# Side-chain replacements in a nanobody against the plant NADH:ubiquinone oxidoreductase B8 subunit

An arginine on a helix was the most distinctive residue of the target site, offering both a long stem for packing and a charged tip for polar bonds. The target was the B8 subunit of NADH:ubiquinone oxidoreductase from green plants (Viridiplantae), and the binder was a 122-residue nanobody (VHH). All structures and effects reported here were computed, and they remain plausible predictions without experimental confirmation.

Target sequence: MAWRNSLSKSMQELRIHLCQTSAGSKGVRDFIVANYAEMKKANPHFPILIRECAGTEASLTARYDFGAEKSVNVQGATTGAVQQQLEQLILAGQSMPKSGE

Starting nanobody: EVQLVESGGGVVQPGGSLRLSCAASGFTIRNNPMWWYRQAAGIERELIASIQAGDITDYADSVKGRFTISRDNSENTMYLQMNSLRAEDTGLYYCVKIVREPYDDGYYELVWGQGTLVTVSS

Folding the sequences together gives this model.
């Protein structure tokens, strides 16, 4: 998928917060199981950090250049909605200032 | 160390049945979400079934009504019962678990086994 190839080009890091068991994180858990291997294959040195949401709602956070970050709430989202939100984070990063080349 | 070992694949005629097993070690499967996915040659892998906390199950439309995911907590083993098999079900089948690292910061990674091959041919 074209969006997978764009991850490391648009952002420095993706953090995914989820609960291991909750119903609100099912969509993000399913998204990870379906996509993680291909995301790592397309972006072998790109950090994808999966973390416990610890009493907060499931989210995706992109870290960009110059310390910029953007987070989106994906609590209760379908797997498709999670992908759409990640694509929006990619698009946001493509329009941001980059350090060096 | 968390390990998953898939078994039960084989060659079967269309309309036939197989039961796949996923033997887990290094964690207890009770209340832990687990998944099955499959990969046909030249195709991206497909998430086909999950079993969640409370044994709530979910299925891809392509297999709904034909496949049943279950687990036996006493044997620490998850199963996939596959009925009414079709040629398009041919592929390598994997079970998957998201595993917490031992540190308190909550980092996770994916673990899957070697896969078990299912071939549906006439």
């Amino acid at each position: 998928m074209a969006w997978r190839n764009s991850l490391s080009k648009s952002m420095q890091e993706l953090r995914i917060h989820l609960c291991q068991t909750s119903a609100g994180s099912k969509g993000v858990r399913d998204f990870i199981v379906a996509n993680y291997a291909e995301m790592k294959k397309a972006n072998p040195h790109f950090p994808i950090l999966i973390r416990e949401c610890a009493g907060t709602e499931a989210s995706l956070t992109a870290r960009y250049d110059f310390g910029a970050e953007k987070s989106v709430n994906v609590q209760g989202a379908t797997t498709g909605a999670v992908q759409q939100q990640l694509e929006q984070l990619i698009l946001a990063g493509q329009s941001m200032p980059k350090s060096g080349e | 160390e968390v390990q998953l070992v898939e078994s039960g694949g084989g060659v079967v005629q269309p309309g036939g049945s197989l039961r796949l097993s996923c033997a887990a070690s290094g964690f207890t499967i009770r209340n832990n979400p687990m998944w099955w996915y499959r990969q046909a040659a030249g195709i991206e892998r497909e998430l086909i079934a999950s079993i969640q906390a409370g044994d709530i199950t979910d299925y891809a439309d392509s297999v709904k009504g034909r496949f049943t995911i279950s687990r036996d907590n006493s044997e620490n083993t998850m199963y996939l019962q596959m009925n009414s098999l079709r040629a398009e079900d041919t592929g390598l089948y994997y079970c998957v678990k998201i595993v917490r690292e031992p540190y308190d910061d909550g980092y996770y990674e994916l673990v899957w086994g070697q896969g078990t091959l299912v071939t549906v041919s006439s």

Numbering runs sequentially along each chain and follows no antibody scheme. In the starting model, the arginine, R29, lay in a helical stretch with K26, D30, I32, V33 and Y36. The rest of the site comprised loop residues Q20 and T21 and strand residues L18 and L49 to E52. Each variant was made from, and compared with, the baseline, meaning the best design up to that point.

## 1. L110F

The predicted effect of L110F, in CDR3, was strongly negative. The leucine had rested against target I32 and Y36, whereas the phenylalanine variant could not be placed reliably on the target. Both side chains are hydrophobic, so the larger, rigid ring was probably a poor fit for the space.

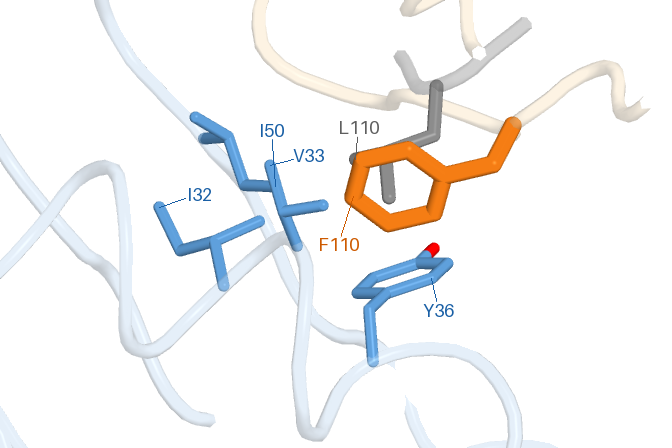
L110F beside target I32, V33, Y36 and I50, with the old side chain in gray, the new one in orange and target residues in blue. Only one of the repeated predictions is pictured each time, with dashes for its possible hydrogen bonds; the text goes by what most predictions agree on, which may be fewer bonds.

## 2. Y108N

Y108N, also in CDR3, was computed to be unfavorable. The tyrosine had packed among target L18, Q20, I50, R51 and E52, hydrogen-bonding to E52 and pairing its backbone with that of I50. Asparagine left the binding mode uncertain, perhaps because a short polar group could not supply the same packing.

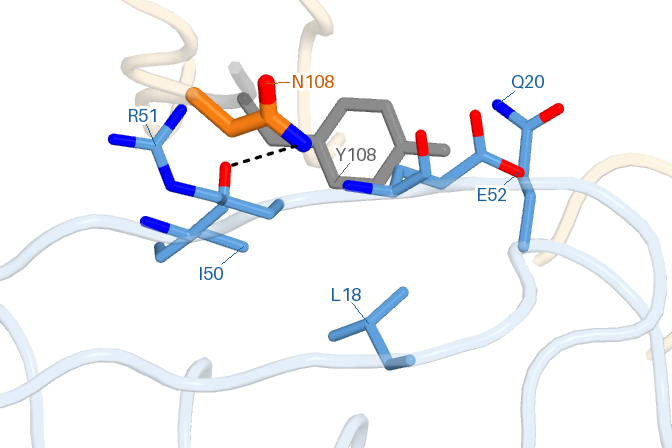
Y108N with target L18, Q20, I50, R51 and E52.

## 3. Q52I

In CDR2, Q52I had a large negative predicted effect. The glutamine had lain against target K26 and formed a hydrogen bond with R29. Isoleucine has no side-chain group to accept that bond, which may explain why no dependable complex emerged.

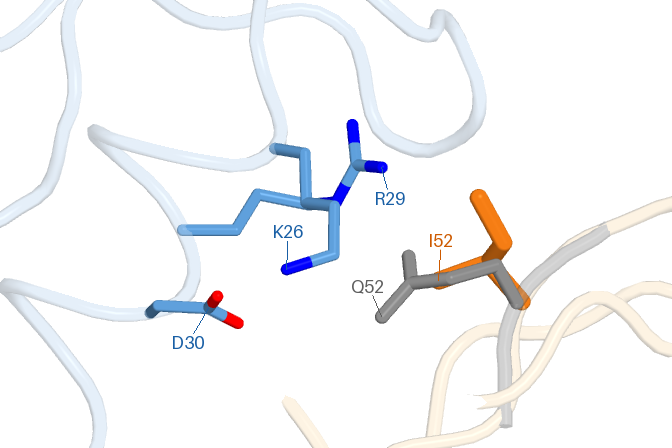
Q52I laid onto the earlier design's pose, with target K26, R29 and D30.

## 4. G106K

The CDR3 replacement G106K was computed to be highly unfavorable. Glycine had only grazed target I50, R51 and E52, yet with lysine the nanobody's position became uncertain. The loop may have needed glycine's flexibility, or a long cationic side chain may have been unwelcome near R51.

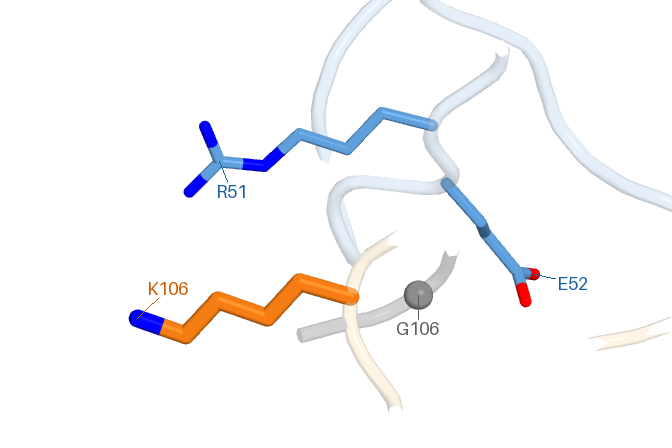
G106K with target R51 and E52.

## 5. N32Q

N32Q, in CDR1, had a positive predicted effect and entered the baseline. Asparagine had made no consistent contact with the target, while glutamine brushed Q20 and T21. The extra methylene plausibly let the amide reach this polar loop, although such light contact was a partial explanation at most.

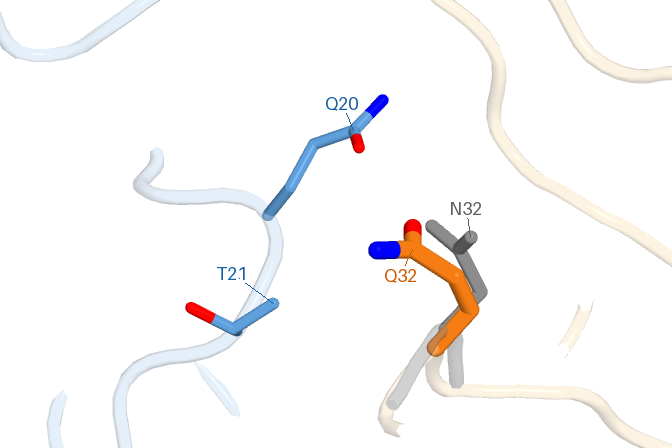
N32Q with target Q20 and T21.

## 6. D105Y

For D105Y, in CDR3, the predicted effect was strongly negative. Aspartate had made only marginal contact with target R51, and the tyrosine variant had no well-defined placement. Losing a negative charge near the arginine or adding bulk to the loop could have contributed.

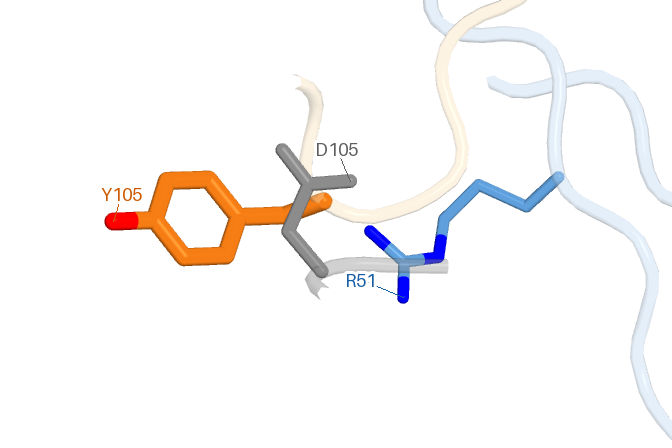
D105Y with target R51.

## 7. V96F

At the base of CDR3, V96F was computed to be very unfavorable. The binder's valine had met target V33 in a compact hydrophobic contact. Phenylalanine gave no reliable arrangement of the chains, suggesting too little room for a ring against the helix.

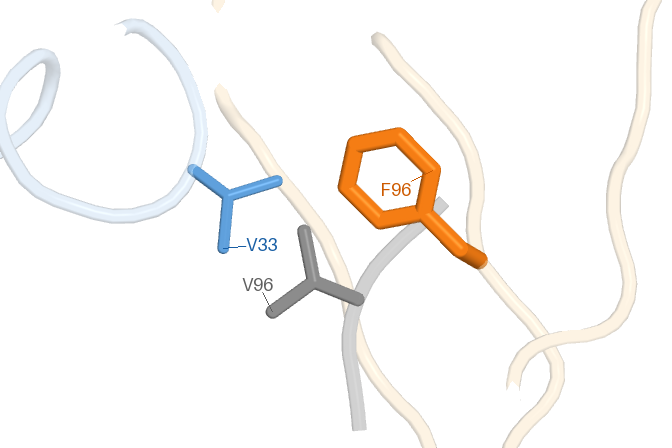
V96F with target V33.

## 8. Q52L

A large negative effect was predicted for Q52L in CDR2. The glutamine's packing on target K26 and hydrogen bond to R29 gave way to an uncertain complex. Leucine and isoleucine branch differently but fared alike, which pointed to the missing amide as the shared problem.

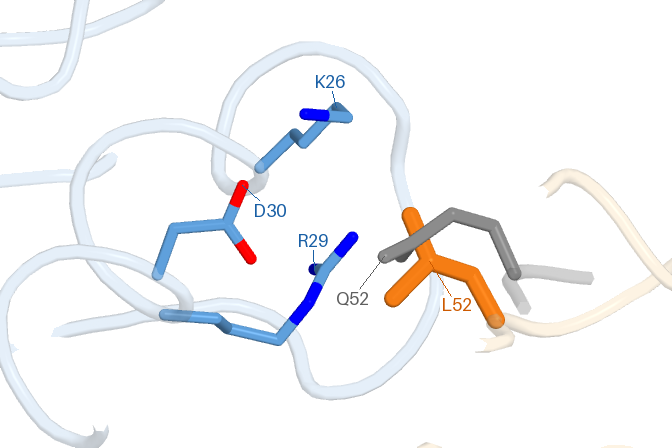
Q52L with target K26, R29 and D30.

## 9. Y108L

Y108L was computed to be favorable and joined N32Q in the baseline. Leucine kept the packing on target L18, Q20, I50, R51 and E52 and the backbone pairing with I50, while giving up the tyrosine's hydrogen bond to E52. Elsewhere in CDR3, binder G106 gained a backbone-to-backbone hydrogen bond with target E52, and binder I98 lost its backbone hydrogen bond to target Q20. The smaller hydrophobic side chain may have let the loop settle along the target strand.

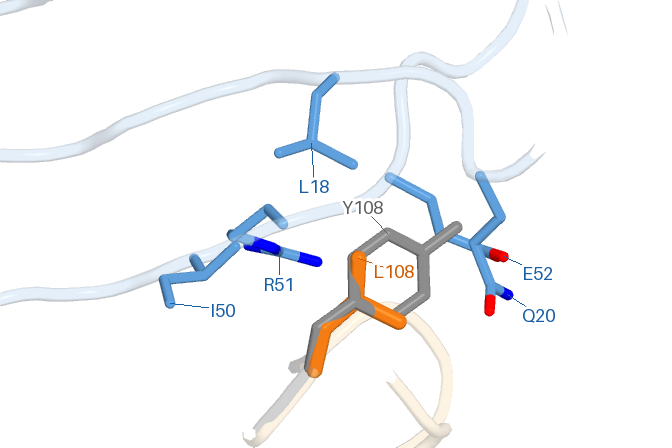
Y108L with target L18, Q20, I50, R51 and E52.

## 10. W35S

The predicted effect of W35S, in CDR1, was severely negative. Tryptophan had covered target R29 and V33 and hydrogen-bonded to D30, combining a broad nonpolar face with a polar NH group. Serine was presumably too small for either role, and the variant lacked a trustworthy binding mode.

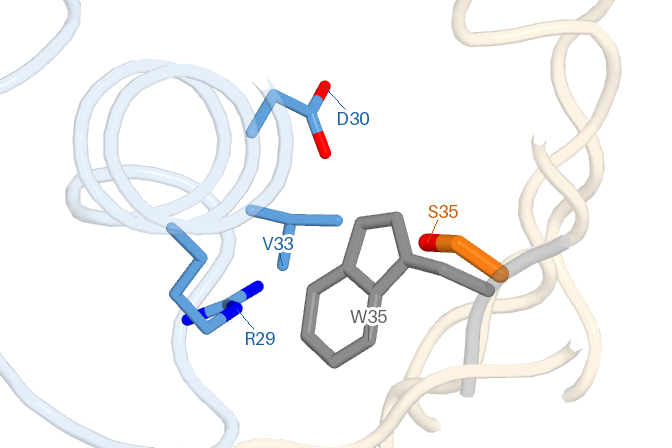
W35S with target R29, D30 and V33.

## 11. D105W

D105W, in CDR3, was computed to be unfavorable. Tryptophan skimmed target R51 just as aspartate had, so the contacts did not explain the result. Together with D105Y, it suggested that a small acidic residue suited this position better than an aromatic one.

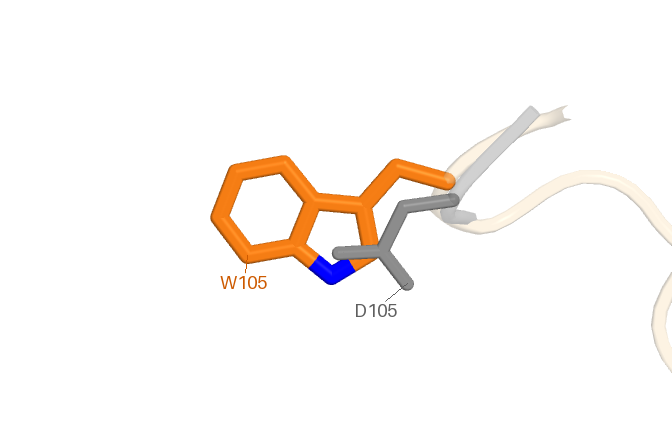
D105W, with no target residue close enough to be drawn.

## 12. L110T

L110T carried a large negative predicted effect. Threonine still touched target I32 and Y36, but other contacts shifted. Binder P33 gained packing on target R29, and binder Y37 met target A34 and hydrogen-bonded to its backbone, while binder L108 lost its packing on target R51. The additions apparently did not compensate for a smaller, more polar side chain on a hydrophobic patch.

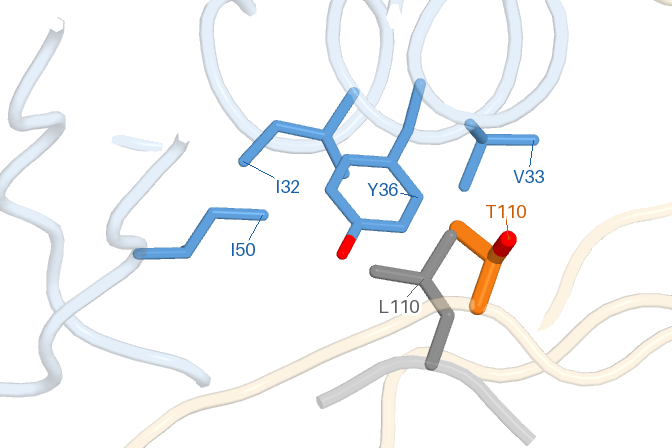
L110T with target I32, V33, Y36 and I50.

## 13. L108I

Exchanging leucine for its isomer, L108I, was computed to be highly unfavorable. Isoleucine retained only the packing on target I50, losing L18, Q20, R51 and E52 as well as the backbone pairing. Branching next to the backbone probably kept this part of CDR3 from lying along the strand.

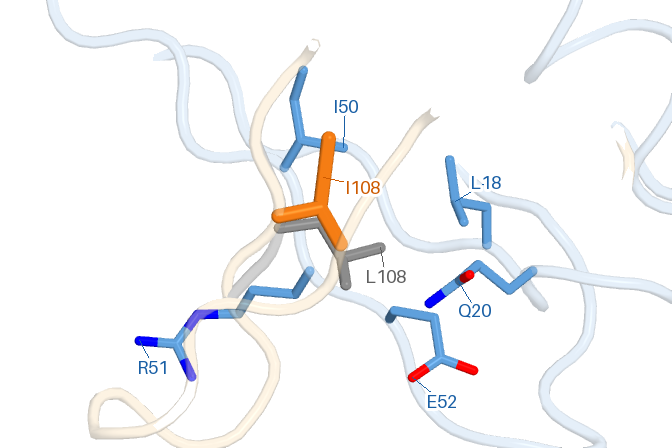
L108I with target L18, Q20, I50, R51 and E52.

## 14. Q52R

With Q52R, the predicted effect was strongly negative. Arginine preserved the packing on target K26 but lacked the hydrogen bond to R29. A close approach of like charges, binder D58 and target D30, also disappeared without rescuing the variant. Like isoleucine and leucine, arginine could not stand in for glutamine as an acceptor, and its charge was probably ill suited to K26 and R29.

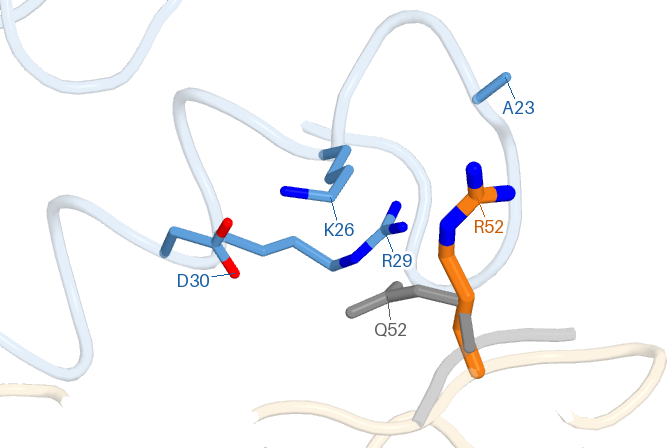
Q52R with target A23, K26, R29 and D30.

## 15. R100K

R100K, in CDR3, was computed to be roughly neutral, and the baseline kept arginine. The salt bridge to target E52 was replaced by faint contact with Q20 and E52. That bridge therefore seemed to contribute little, at least while a positive charge remained here.

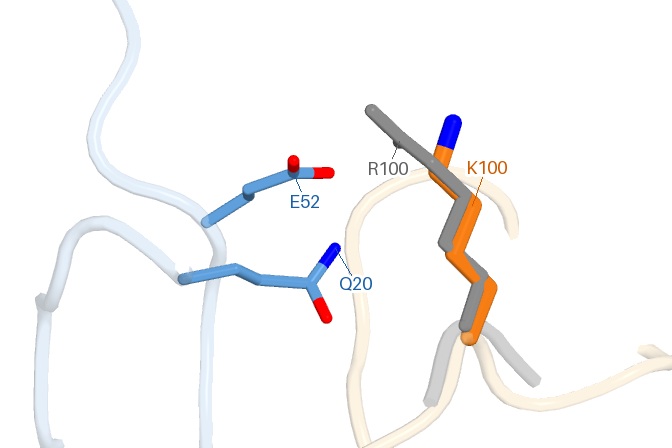
R100K with target Q20 and E52.

## 16. E101V

The predicted effect of E101V was positive, and this CDR3 replacement was carried forward with N32Q and Y108L. Neither glutamate nor valine touched the target consistently, so contacts offered no explanation. An indirect influence on the loop's shape or charge was possible.

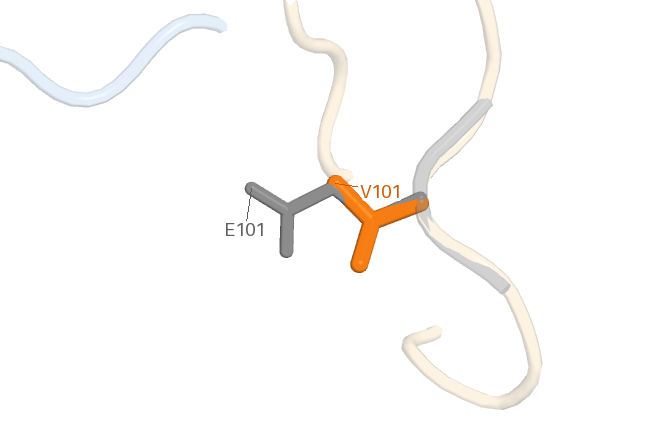
E101V, with no target residue near enough to be shown.

## 17. L108Y

Restoring tyrosine with L108Y was computed to be unfavorable. The packing partners and the backbone pairing with target I50 were unchanged, and hydrogen bonds returned from binder Y108 to target E52 and from the backbone of binder I98 to target Q20. As in variant 9, the fit of leucine appeared to outweigh those bonds.

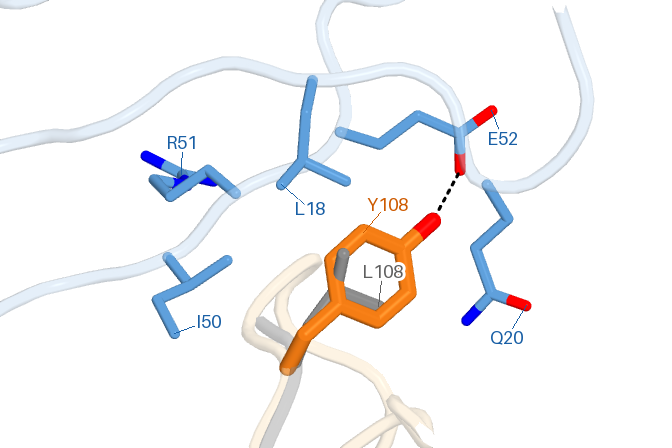
L108Y with target L18, Q20, I50, R51 and E52.

## 18. L110R

A strongly negative effect was predicted for L110R. Where leucine had nestled against target I32 and Y36, arginine left the complex poorly defined. A long, charged side chain probably matched this patch in neither shape nor polarity, consistent with the narrow tolerance seen with phenylalanine and threonine.

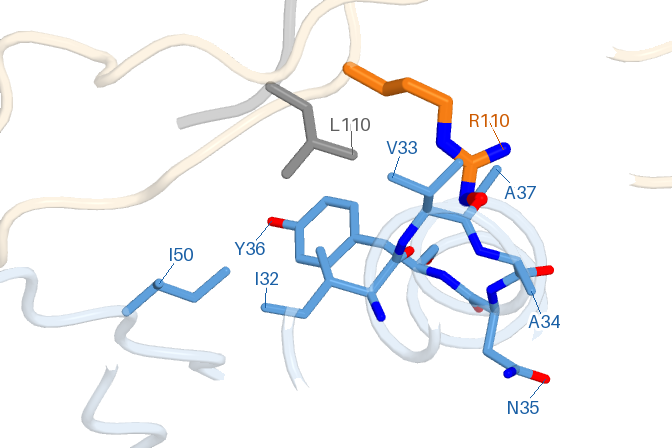
L110R with nearby target residues, including I32, V33, Y36 and I50.

## 19. P33D

In CDR1, P33D was computed to be unfavorable. Aspartate formed a salt bridge with target R29, but proline's packing on Q20 and T21 was lost, as was the hydrogen bond from binder Q52 to R29. The new charge pair may have competed for an arginine that was already well engaged.

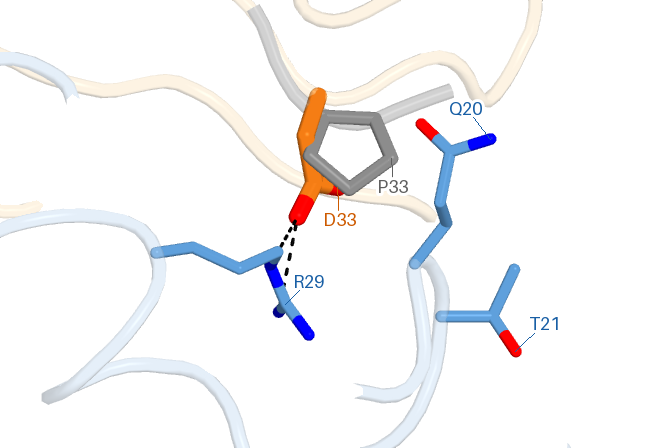
P33D with target Q20, T21 and R29.

## The best-ranked design

Variant 16, carrying N32Q/E101V/Y108L, ranked highest. Relative to the start, the combined predicted effect was strongly positive, and the interface was modelled with confidence.

Final nanobody: EVQLVESGGGVVQPGGSLRLSCAASGFTIRNQPMWWYRQAAGIERELIASIQAGDITDYADSVKGRFTISRDNSENTMYLQMNSLRAEDTGLYYCVKIVRVPYDDGYLELVWGQGTLVTVSS

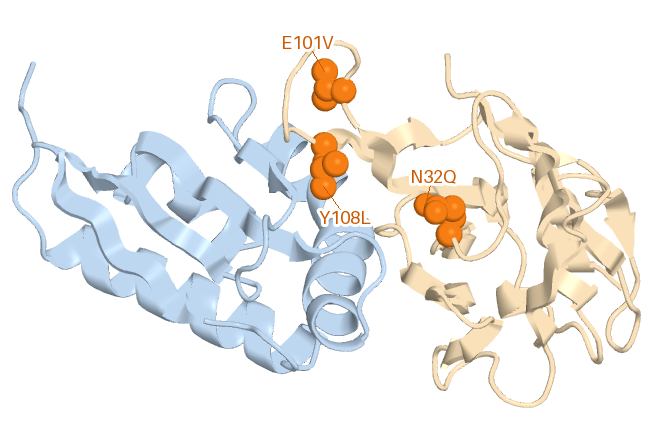
The whole final complex, with the target in pale blue, the binder in pale orange and side chains that differ from the start as orange spheres.

## What the predictions favored against this target

In CDR3, the predictions favored aliphatic side chains of closely matched shape. Binder position 108 did best with leucine, which packed among target L18, Q20 and I50 to E52 while the backbones of L108 and G106 paired with the target strand. Tyrosine and asparagine were poorer choices, and isoleucine was far poorer than leucine. Leucine was also preferred at binder 110, against target I32 and Y36, as were valine at binder 96, against target V33, and glycine at binder 106.

Around target R29, the preferred side chains combined packing with hydrogen bonding: a large indole at binder 35 and a neutral amide at binder 52. Binder P33 covered the neighboring target loop. At the margins, binder Q32 and V101 were favorable despite little or no direct contact. Binder E44, R45, L47, D58, I98 and Y107 also met the target, but their importance was not tested.

The predictions argued against aromatic rings at binder 96, 105 and 110, positive charges at 52, 106 and 110, hydrophobic replacements at 52, and small polar residues at 35, 108 and 110. They also disfavored trading a good fit for an additional polar bond, since neither the salt bridge from binder D33 nor the hydrogen bond from binder Y108 brought a net advantage.